# What a Nanobody Needs at the Strand Edge of Citrate Lyase Acyl Carrier Protein

What should a binder do with a phenylalanine at the end of an exposed strand? That greasy aromatic ring sits at one border of the site studied here, on the citrate lyase acyl carrier protein from Spirochaetota. Beyond it runs a strand whose backbone can pair with a binder, flanked by a helix carrying charged and greasy side chains.

Target sequence: MEFIKSEAGSLESSDCLVSVEPSENFILEIVSTVDKQFHELIINDIKSTIEKFKNQHGISELPLKVKIEDRGALSFALKARVMTALSRSIKR

Starting nanobody sequence: QVQLQESGGGLVQAGGSLRLSCVASGRITSHAEMVWFRQAPGKERKFVAAIRENIIILAESVKGRFTISRDNAKNTVHLQMNSLKPEDTAVYYCHSYDKGTGTPYWGKGTQVTVSS

Predicted complex (target, then binder):
């Protein structure tokens, strides 16, 4: 399966911008606007969404860099933006 | 016993670059989160960047300018600081904790001064 650059979401208040690009190894980069004590919650939301995507497409390795620039997105919105960006990254 | 030692600080003009290093001694697990904080005079310590495994977290104020990386062979974490601004002036601290005991460890800090 081949991947291309993609993104979803925005840098508007209460949203997040998710950017995806091909990479040799999986990398997750988060630009945080919240206190460090909340980072684990954000990471878990992203990880669960990535695992759901991998299961849906039968992928064991994800050669992508995923970057999230958060602007206070609710958990639902964060997960939706991550899934959308990943889906858009599949070359057709 | 875990000791953390920062290095690479100094005086630099705005727009310049510095590379900080944090060397850990003693027992640190390969899964330990390594964190950079900074503290300006009279201010609280603020989060700058963290790394664990393949996850990187950056504060908004440093996105696009700072990069964090890890050299597991040397038990060292690096903070590459580019496009430095006077507001980046602070003492930079390396932080981790002993997962077994929950004890936090802090380095002594390295001064970064950015002149206009």
């Amino acid at each position: 399966m081949e991947f291309i650059k993609s993104e979803a979401g925005s840098l508007e208040s209460s949203d997040c911008l998710v950017s995806v690009e091909p990479s040799e190894n999986f990398i997750l980069e988060i630009v945080s606007t919240v206190d460090k004590q909340f980072h684990e919650l954000i990471i878990n939301d992203i990880k669960s969404t990535i695992e759901k995507f991998k299961n849906q497409h039968g992928i064991s390795e994800l050669p992508l860099k995923v970057k999230i620039e958060d602007r206070g997105a609710l958990s639902f919105a964060l997960k939706a933006r991550v899934m959308t960006a990943l889906s858009r990254s599949i070359k057709r | 016993q875990v000791q953390l030692q920062e290095s690479g600080g100094g005086l630099v003009q705005a727009g310049g670059s510095l590379r900080l290093s944090c060397v850990a001694s003693g027992r640190i697990t390969s899964h330990a989160e390594m964190v950079w904080f900074r503290q300006a005079p009279g201010k609280e310590r603020k989060f700058v960047a963290a790394i664990r495994e393949n996850i990187i977290i950056l504060a908004e104020s440093v996105k696009g300018r700072f990069t964090i990386s890890r050299d597991n062979a040397k038990n060292t974490v690096h903070l590459q600081m580019n496009s430095l601004k006077p507001e980046d002036t602070a003492v930079y601290y390396c932080h981790s904790y002993d997962k077994g005991t929950g004890t936090p460890y802090w380095g002594k800090g390295t001064q970064v001064t950015v002149s206009s």

The phenylalanine is the target's Phe26, the strand runs from Ile27 to Ser32, and the helix supplies Lys36, His39, Glu40 and Ile43. Residues are numbered sequentially along each chain, not by an antibody scheme. The nanobody reaches the site mainly through its second binding loop, CDR2, helped by CDR1 and the framework.

Every structure and every verdict on binding here is computed; nothing has been measured in the laboratory. Each step tests one or more changes on the best design so far.

## 1. Position 58

Q: Leu58, in the binder's CDR2, pairs backbone to backbone with the target's Ile30 and Ser32. What does p.Leu58Tyr do?

A: Predicted affinity increases, and Tyr58 is carried forward. The backbone pairing stays, and the new side chain also lies against the target's Glu29. Tyrosine's larger, aromatic side chain probably offers more contact surface.

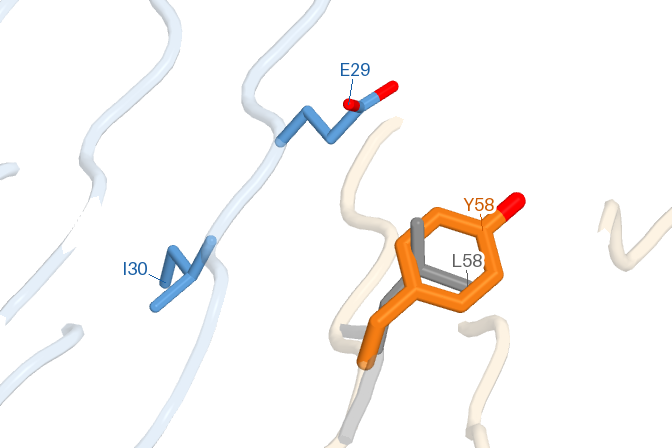
Close-up of p.Leu58Tyr with the target's Glu29 and Ile30; old side chain gray, new one orange, target residues blue. Throughout, dashed lines are the polar contacts of just the one model drawn; the text counts only contacts that most of the models share.

## 2. Position 57

Q: Ile57 in CDR2 nestles among the target's Ile30, His39 and Ile43. Can another greasy residue serve, as in p.Ile57Met?

A: The variant comes out behind in the prediction, so Ile57 stays. Met57 keeps all three contacts, and neighboring Tyr58 even gains one with the target's Val31. The contacts therefore do not explain the loss.

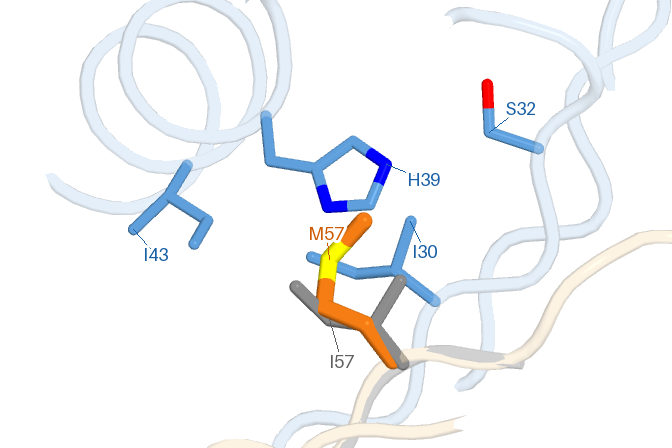
Close-up of p.Ile57Met with the target's Ile30, Ser32, His39 and Ile43.

## 3. Positions 33, 52 and 58

Q: Two binder charges face the target's helix: Glu33 in CDR1 bridges to Lys36, and Arg52 in CDR2 to Glu40. What follows from p.Glu33Asp, p.Arg52Ser and p.Tyr58Leu together?

A: Predicted affinity falls sharply, and none of the changes is kept. Both salt bridges disappear, while Leu58 retains the contacts of Tyr58. Uncharged Ser52 cannot replace arginine's attraction to Glu40, which may be part of the reason, but the three changes cannot be separated.

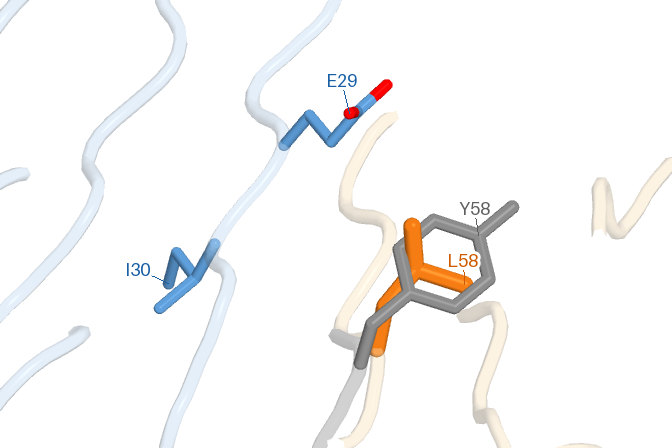
Close-up of p.Tyr58Leu with the target's Glu29 and Ile30.

## 4. Positions 35 and 57

Q: Val35 in CDR1 rests against the target's Lys36, and Ile57 sits in its greasy setting. How does the pair p.Val35Tyr and p.Ile57His fare?

A: It falls far behind in the prediction, and the best design so far stands. No reliable placement on the target emerges, so there are no new contacts to read. Polar histidine probably suits the surroundings of Ile57 poorly, though the bulkier Tyr35 may share the blame.

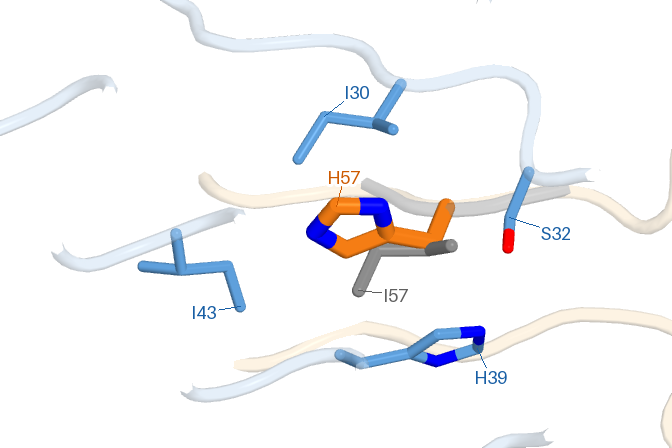
Close-up of p.Ile57His, laid onto the earlier design's pose, with the target's Ile30, Ser32, His39 and Ile43.

## 5. Positions 52 and 54

Q: In CDR2, Arg52 bridges to the target's Glu40. Asn54 touches Phe26, its side chain hydrogen-bonds to that residue's backbone, and its own backbone pairs with Leu28. What do p.Arg52Asn and p.Asn54Trp do together?

A: Predicted affinity decreases, and both changes are dropped. Trp54 still lies against Phe26 and keeps the backbone pairing, but the side-chain hydrogen bond is gone. Asn52 makes no lasting contact. Losing the charge opposite Glu40 is a plausible cause, not an isolated one.

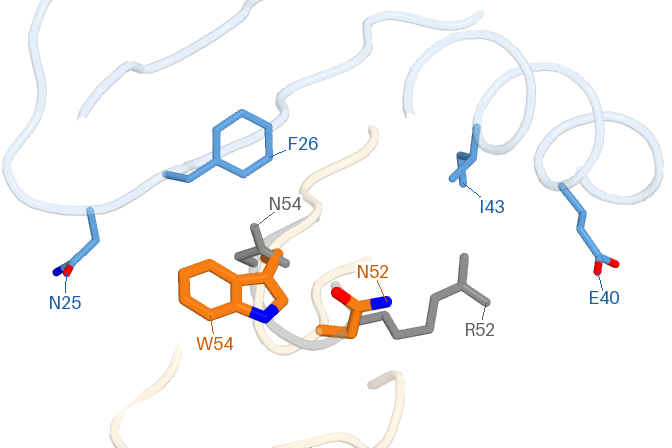
Close-up of p.Asn54Trp and p.Arg52Asn with the target's Asn25, Phe26, Glu40 and Ile43.

## 6. Position 55, a smaller side chain

Q: Ile55 in CDR2 fits against the target's Leu28 and Ile43. What if it loses one carbon, as in p.Ile55Val?

A: The trimmed version comes out behind in the prediction, so Ile55 remains. Val55 still touches both partners. Being smaller, it probably fills the space between them less well.

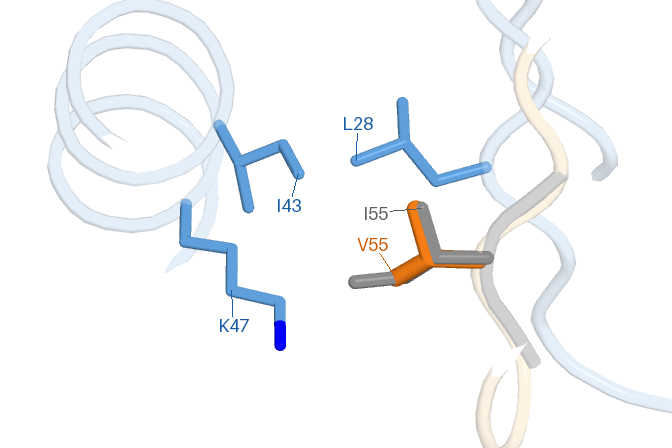
Close-up of p.Ile55Val with the target's Leu28, Ile43 and Lys47.

## 7. Position 55, the same size

Q: Leucine has as many atoms as isoleucine and is just as greasy, only branched differently. Is p.Ile55Leu an even trade?

A: Far from it: predicted affinity falls steeply, and Ile55 stays. The model finds no dependable pose, so the old contacts with the target's Leu28 and Ile43 have no trustworthy replacement. Neither size nor polarity accounts for this; side-chain shape may matter.

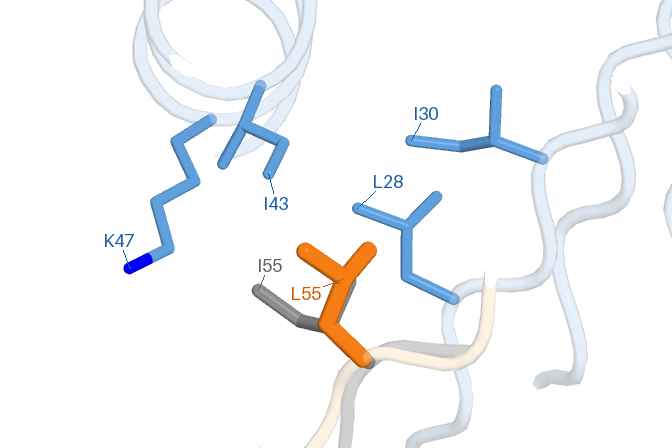
Close-up of p.Ile55Leu, laid onto the earlier design's pose, with the target's Leu28, Ile30, Ile43 and Lys47.

## 8. Positions 54 and 55

Q: Does Leu55 fare differently beside an aromatic neighbor that might meet the target's Phe26? The changes are p.Asn54Tyr and p.Ile55Leu.

A: Predicted affinity again drops a long way, and the best design so far is unchanged. Neither new residue gets a trustworthy position at the interface. Leu55 fails in the prediction by itself, so this step says little about Tyr54.

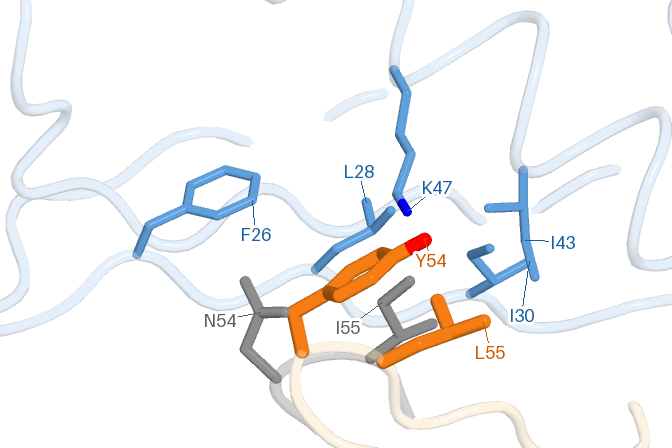
Close-up of p.Asn54Tyr and p.Ile55Leu, laid onto the earlier design's pose, with the target's Phe26, Leu28, Ile30, Ile43 and Lys47.

## 9. Positions 54, 56 and 104

Q: Ile56 in CDR2 pairs through its backbone with the target's Leu28 and Ile30 and rests on Glu29. Pro104, in CDR3, has no lasting contact. What happens with p.Asn54Gln, p.Ile56Leu and p.Pro104Lys?

A: The trio comes out ahead in the prediction, and all three changes are carried forward. Gln54 gives up the side-chain hydrogen bond to Phe26 but still touches that residue and pairs with Leu28. Leu56 repeats the contacts of Ile56, and Lys104 makes none. The contacts do not explain the gain, and no single change can claim it.

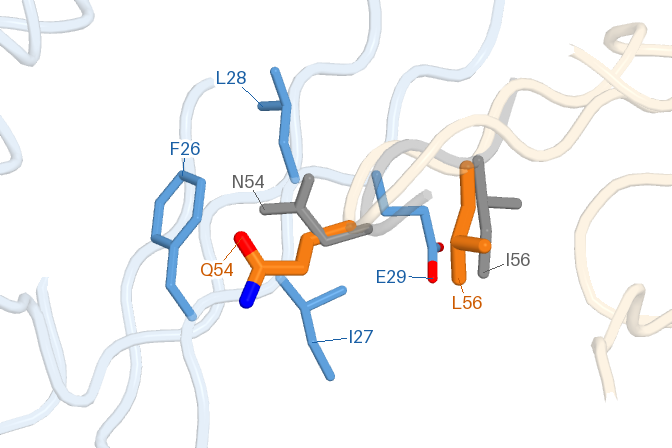
Close-up of p.Ile56Leu and p.Asn54Gln with the target's Phe26, Ile27, Leu28 and Glu29.

## 10. Positions 35 and 56

Q: Leu56 now rests on the target's Glu29, and Val35 on Lys36. What do two polar replacements, p.Val35Gln and p.Leu56Lys, bring?

A: Predicted affinity falls heavily, and both are set aside. Lys56 keeps its backbone pairing but loses the contact with Glu29, while Gln35 only grazes Lys36. The binder's Glu33 also loses its bridge to Lys36, and Glu60 its backbone pairing with Ser32. Polar Lys56 may be a poor stand-in for greasy leucine, but the step does not isolate it.

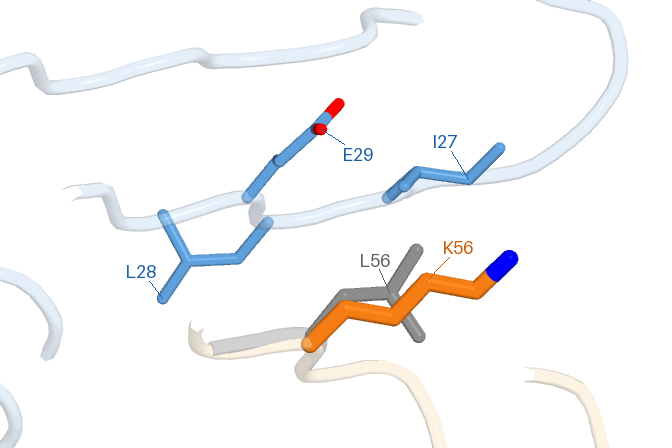
Close-up of p.Leu56Lys with the target's Ile27, Leu28 and Glu29.

## 11. Position 35

Q: If valine's contact with the target's Lys36 is modest, does a large aromatic ring improve it, as in p.Val35Phe?

A: The prediction puts this variant behind, and Val35 stays. Phe35 does lie against Lys36, but two binder neighbors lose their hold on that lysine: Glu33 its salt bridge, Phe47 its packing. The ring's bulk may be crowding them.

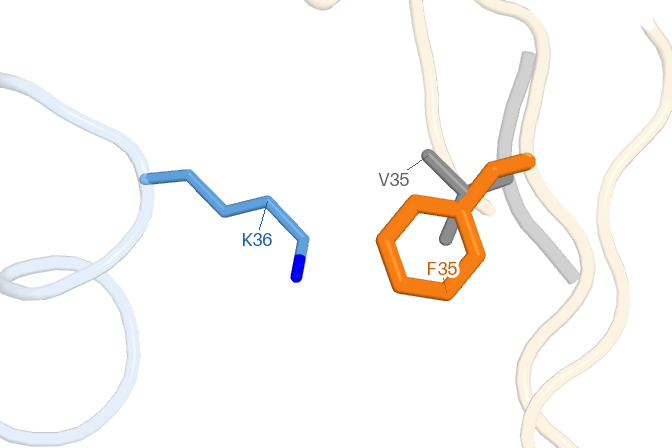
Close-up of p.Val35Phe with the target's Lys36.

## 12. Position 56

Q: Leu56 is tested alone this time, with p.Leu56His. Can a polar ring take its place over the target's Glu29?

A: Predicted affinity decreases, and Leu56 is retained. The backbone pairing with Leu28 and Ile30 survives, but the side-chain contact with Glu29 does not. Histidine's greater polarity is a likely reason.

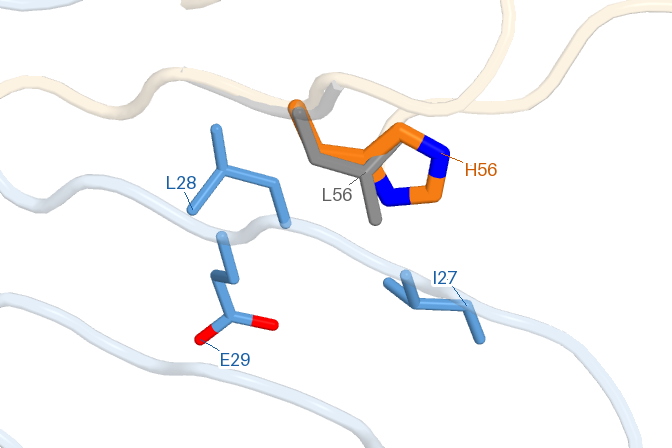
Close-up of p.Leu56His with the target's Ile27, Leu28 and Glu29.

## 13. Position 55, a polar group

Q: Threonine is close to valine in size but carries a hydroxyl. How does p.Ile55Thr behave between the target's Leu28 and Ile43?

A: It comes out far behind in the prediction, so Ile55 holds its place. No credible pose is found. A smaller, more polar side chain probably suits these two greasy partners badly.

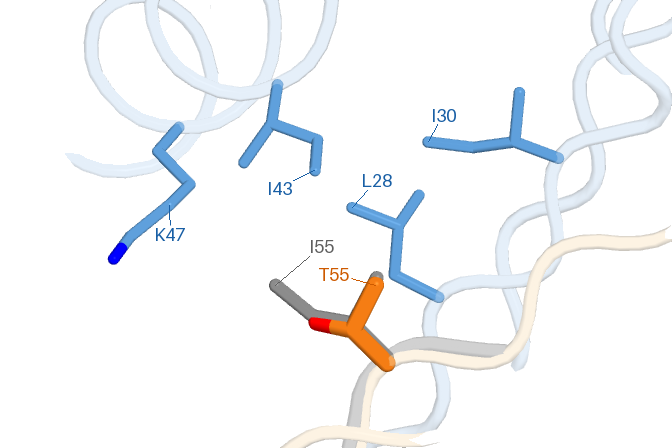
Close-up of p.Ile55Thr, laid onto the earlier design's pose, with the target's Leu28, Ile30, Ile43 and Lys47.

## 14. Positions 33, 55 and 57

Q: Could greasy replacements nearby change the picture for Thr55? The changes are p.Glu33Leu, p.Ile55Thr and p.Ile57Leu.

A: Predicted affinity is again much lower, and nothing is carried forward. The three residues have no reliable placement against the target. Thr55 alone already gives a large loss, so the effects of Leu33 and Leu57 remain unknown.

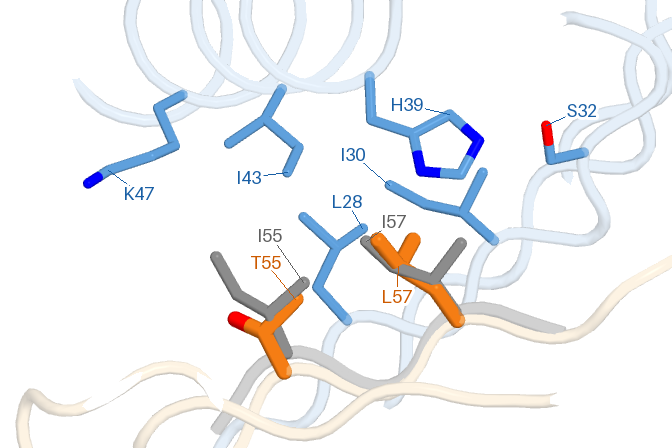
Close-up of p.Ile57Leu and p.Ile55Thr, laid onto the earlier design's pose, with the target's Leu28, Ile30, Ser32, His39, Ile43 and Lys47.

## 15. Positions 55, 57 and 104

Q: What if Glu33 is left alone and CDR3 changes instead, with p.Ile55Thr, p.Ile57Leu and p.Lys104Arg?

A: The result trails by a wide margin in the prediction, and the best design so far is kept. This time the contacts can be read. Thr55 touches Leu28 and gains a hydrogen bond to the target's Lys47, but loses Ile43. Leu57 keeps its predecessor's contacts, and Arg104 makes none. Val31 gains Tyr58 but loses Glu60. The new hydrogen bond evidently does not make up for whatever is lost.

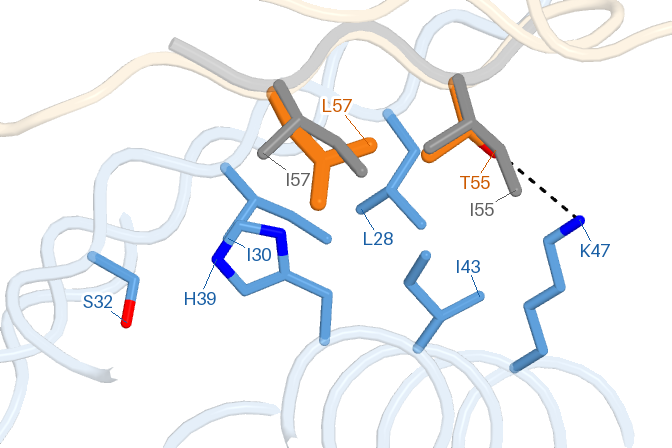
Close-up of p.Ile57Leu and p.Ile55Thr with the target's Leu28, Ile30, Ser32, His39, Ile43 and Lys47.

## 16. Positions 35, 100 and 103

Q: Gln35 returns, now with two CDR3 changes at residues that do not touch the target. What do p.Val35Gln, p.Gly100Glu and p.Thr103Ala do?

A: Predicted affinity holds about level, so the best design so far is unchanged. Gln35 has only a faint contact with Lys36, Glu33 loses its bridge to that lysine, and Ile57 lets go of Ile43. Glu100 and Ala103 stay clear of the target. Why these losses cost so little is not visible in the contacts.

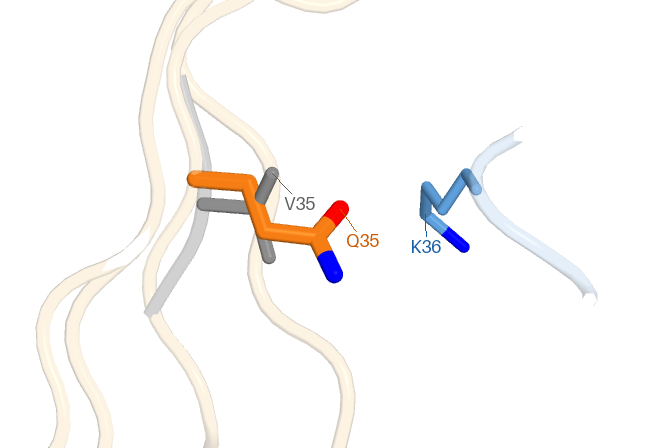
Close-up of p.Val35Gln with the target's Lys36.

## 17. Positions 33 and 35

Q: Must CDR1 engage the target's Lys36 at all? Here p.Glu33Met removes the charge that bridges to it, and p.Val35Gln the greasy side chain resting on it.

A: Predicted affinity rises, and both changes are carried forward. Met33 makes only light contact with Glu40 and Ile43, Gln35 has no steady partner, and the binder's Phe47 lets go of Lys36. On paper more is lost than gained, so the contacts leave the improvement unexplained.

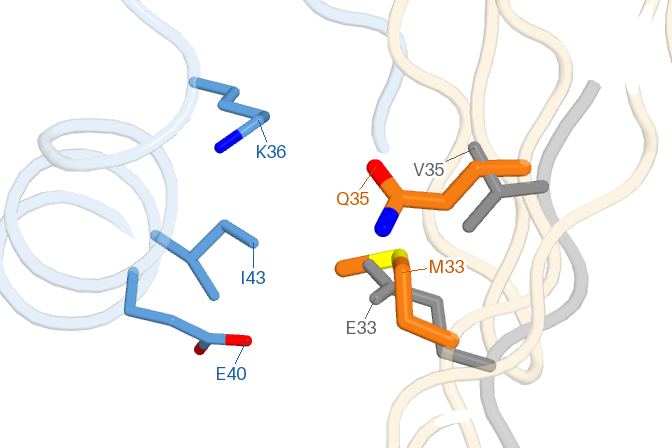
Close-up of p.Glu33Met and p.Val35Gln with the target's Lys36, Glu40 and Ile43.

## 18. Position 54

Q: Gln54 lies against the target's Phe26. Would a greasier side chain, p.Gln54Met, do better?

A: The prediction shows no real difference, and Gln54 stays. Met54 keeps the contact with Phe26 and the backbone pairing with Leu28, and adds a touch on Ile27. That extra contact brings no visible benefit.

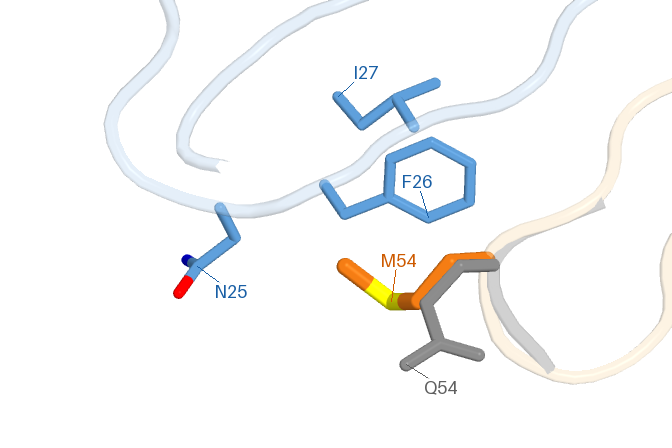
Close-up of p.Gln54Met with the target's Asn25, Phe26 and Ile27.

## 19. Positions 33, 56 and 100

Q: What do p.Met33Val, p.Leu56Ile and p.Gly100Glu do together, in CDR1, CDR2 and CDR3?

A: Predicted affinity drops far below the best design so far, and all three are rejected. Val33 loses the light contacts of Met33, Ile56 no longer rests on Glu29, and Glu100 touches nothing. Elsewhere, Glu60 loses its backbone pairing with Ser32, and Arg52 comes close to the target's Lys47, where like charges should repel. No single change can be blamed.

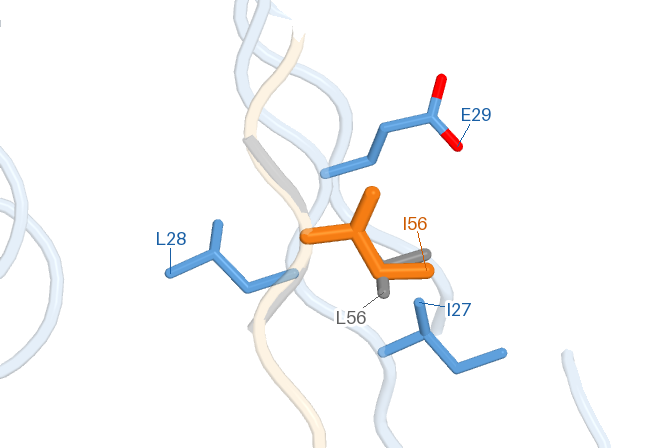
Close-up of p.Leu56Ile with the target's Ile27, Leu28 and Glu29.

## What this target wants from a binder

The best design overall is the one from step 17, predicted to bind far better than the start. It carries Met33, Gln35, Gln54, Leu56, Tyr58 and Lys104.

Final nanobody sequence: QVQLQESGGGLVQAGGSLRLSCVASGRITSHAMMQWFRQAPGKERKFVAAIREQILIYAESVKGRFTISRDNAKNTVHLQMNSLKPEDTAVYYCHSYDKGTGTKYWGKGTQVTVSS

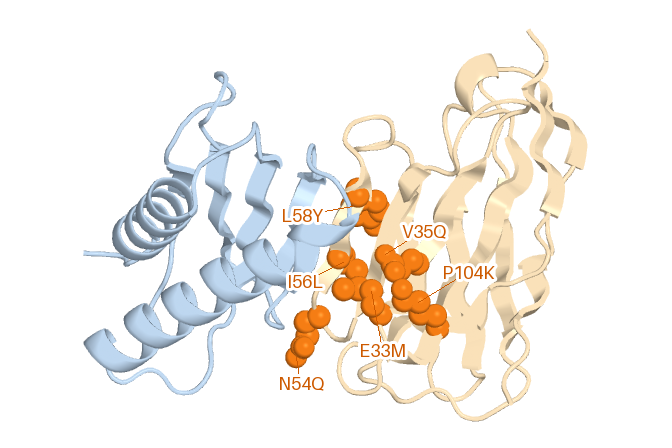
The whole final complex, target pale blue and binder pale orange, with the side chains that differ from the start as orange spheres.

The predictions favor a CDR2 that pairs its backbone with the target's strand at Leu28, Ile30 and Ser32, and then chooses its side chains with care. Position 55 is the strictest: isoleucine against Leu28 and Ile43, with valine, leucine and threonine each worse when tested alone. Isoleucine is also favored at 57, where methionine loses alone; histidine and leucine appear only in losing combinations. At 56, leucine over Glu29 is preferred to histidine, while lysine and a return to isoleucine lose only in company. Tyrosine at 58 improves on leucine.

Position 54 needs to meet Phe26, and glutamine and methionine do so about equally well. Arginine at 52 is worth keeping opposite Glu40, since both combinations that remove it do worse, though neither isolates it. In CDR1, methionine at 33 with glutamine at 35 is favored as a pair, and phenylalanine at 35 is best avoided. A salt bridge to Lys36 looks dispensable.

Some contacts in the final model were never tested by a change: Glu60 with Arg71, Lys63 with Glu69, and Lys99 with Glu40. Keeping these opposite charges together is sensible, but their worth remains an assumption.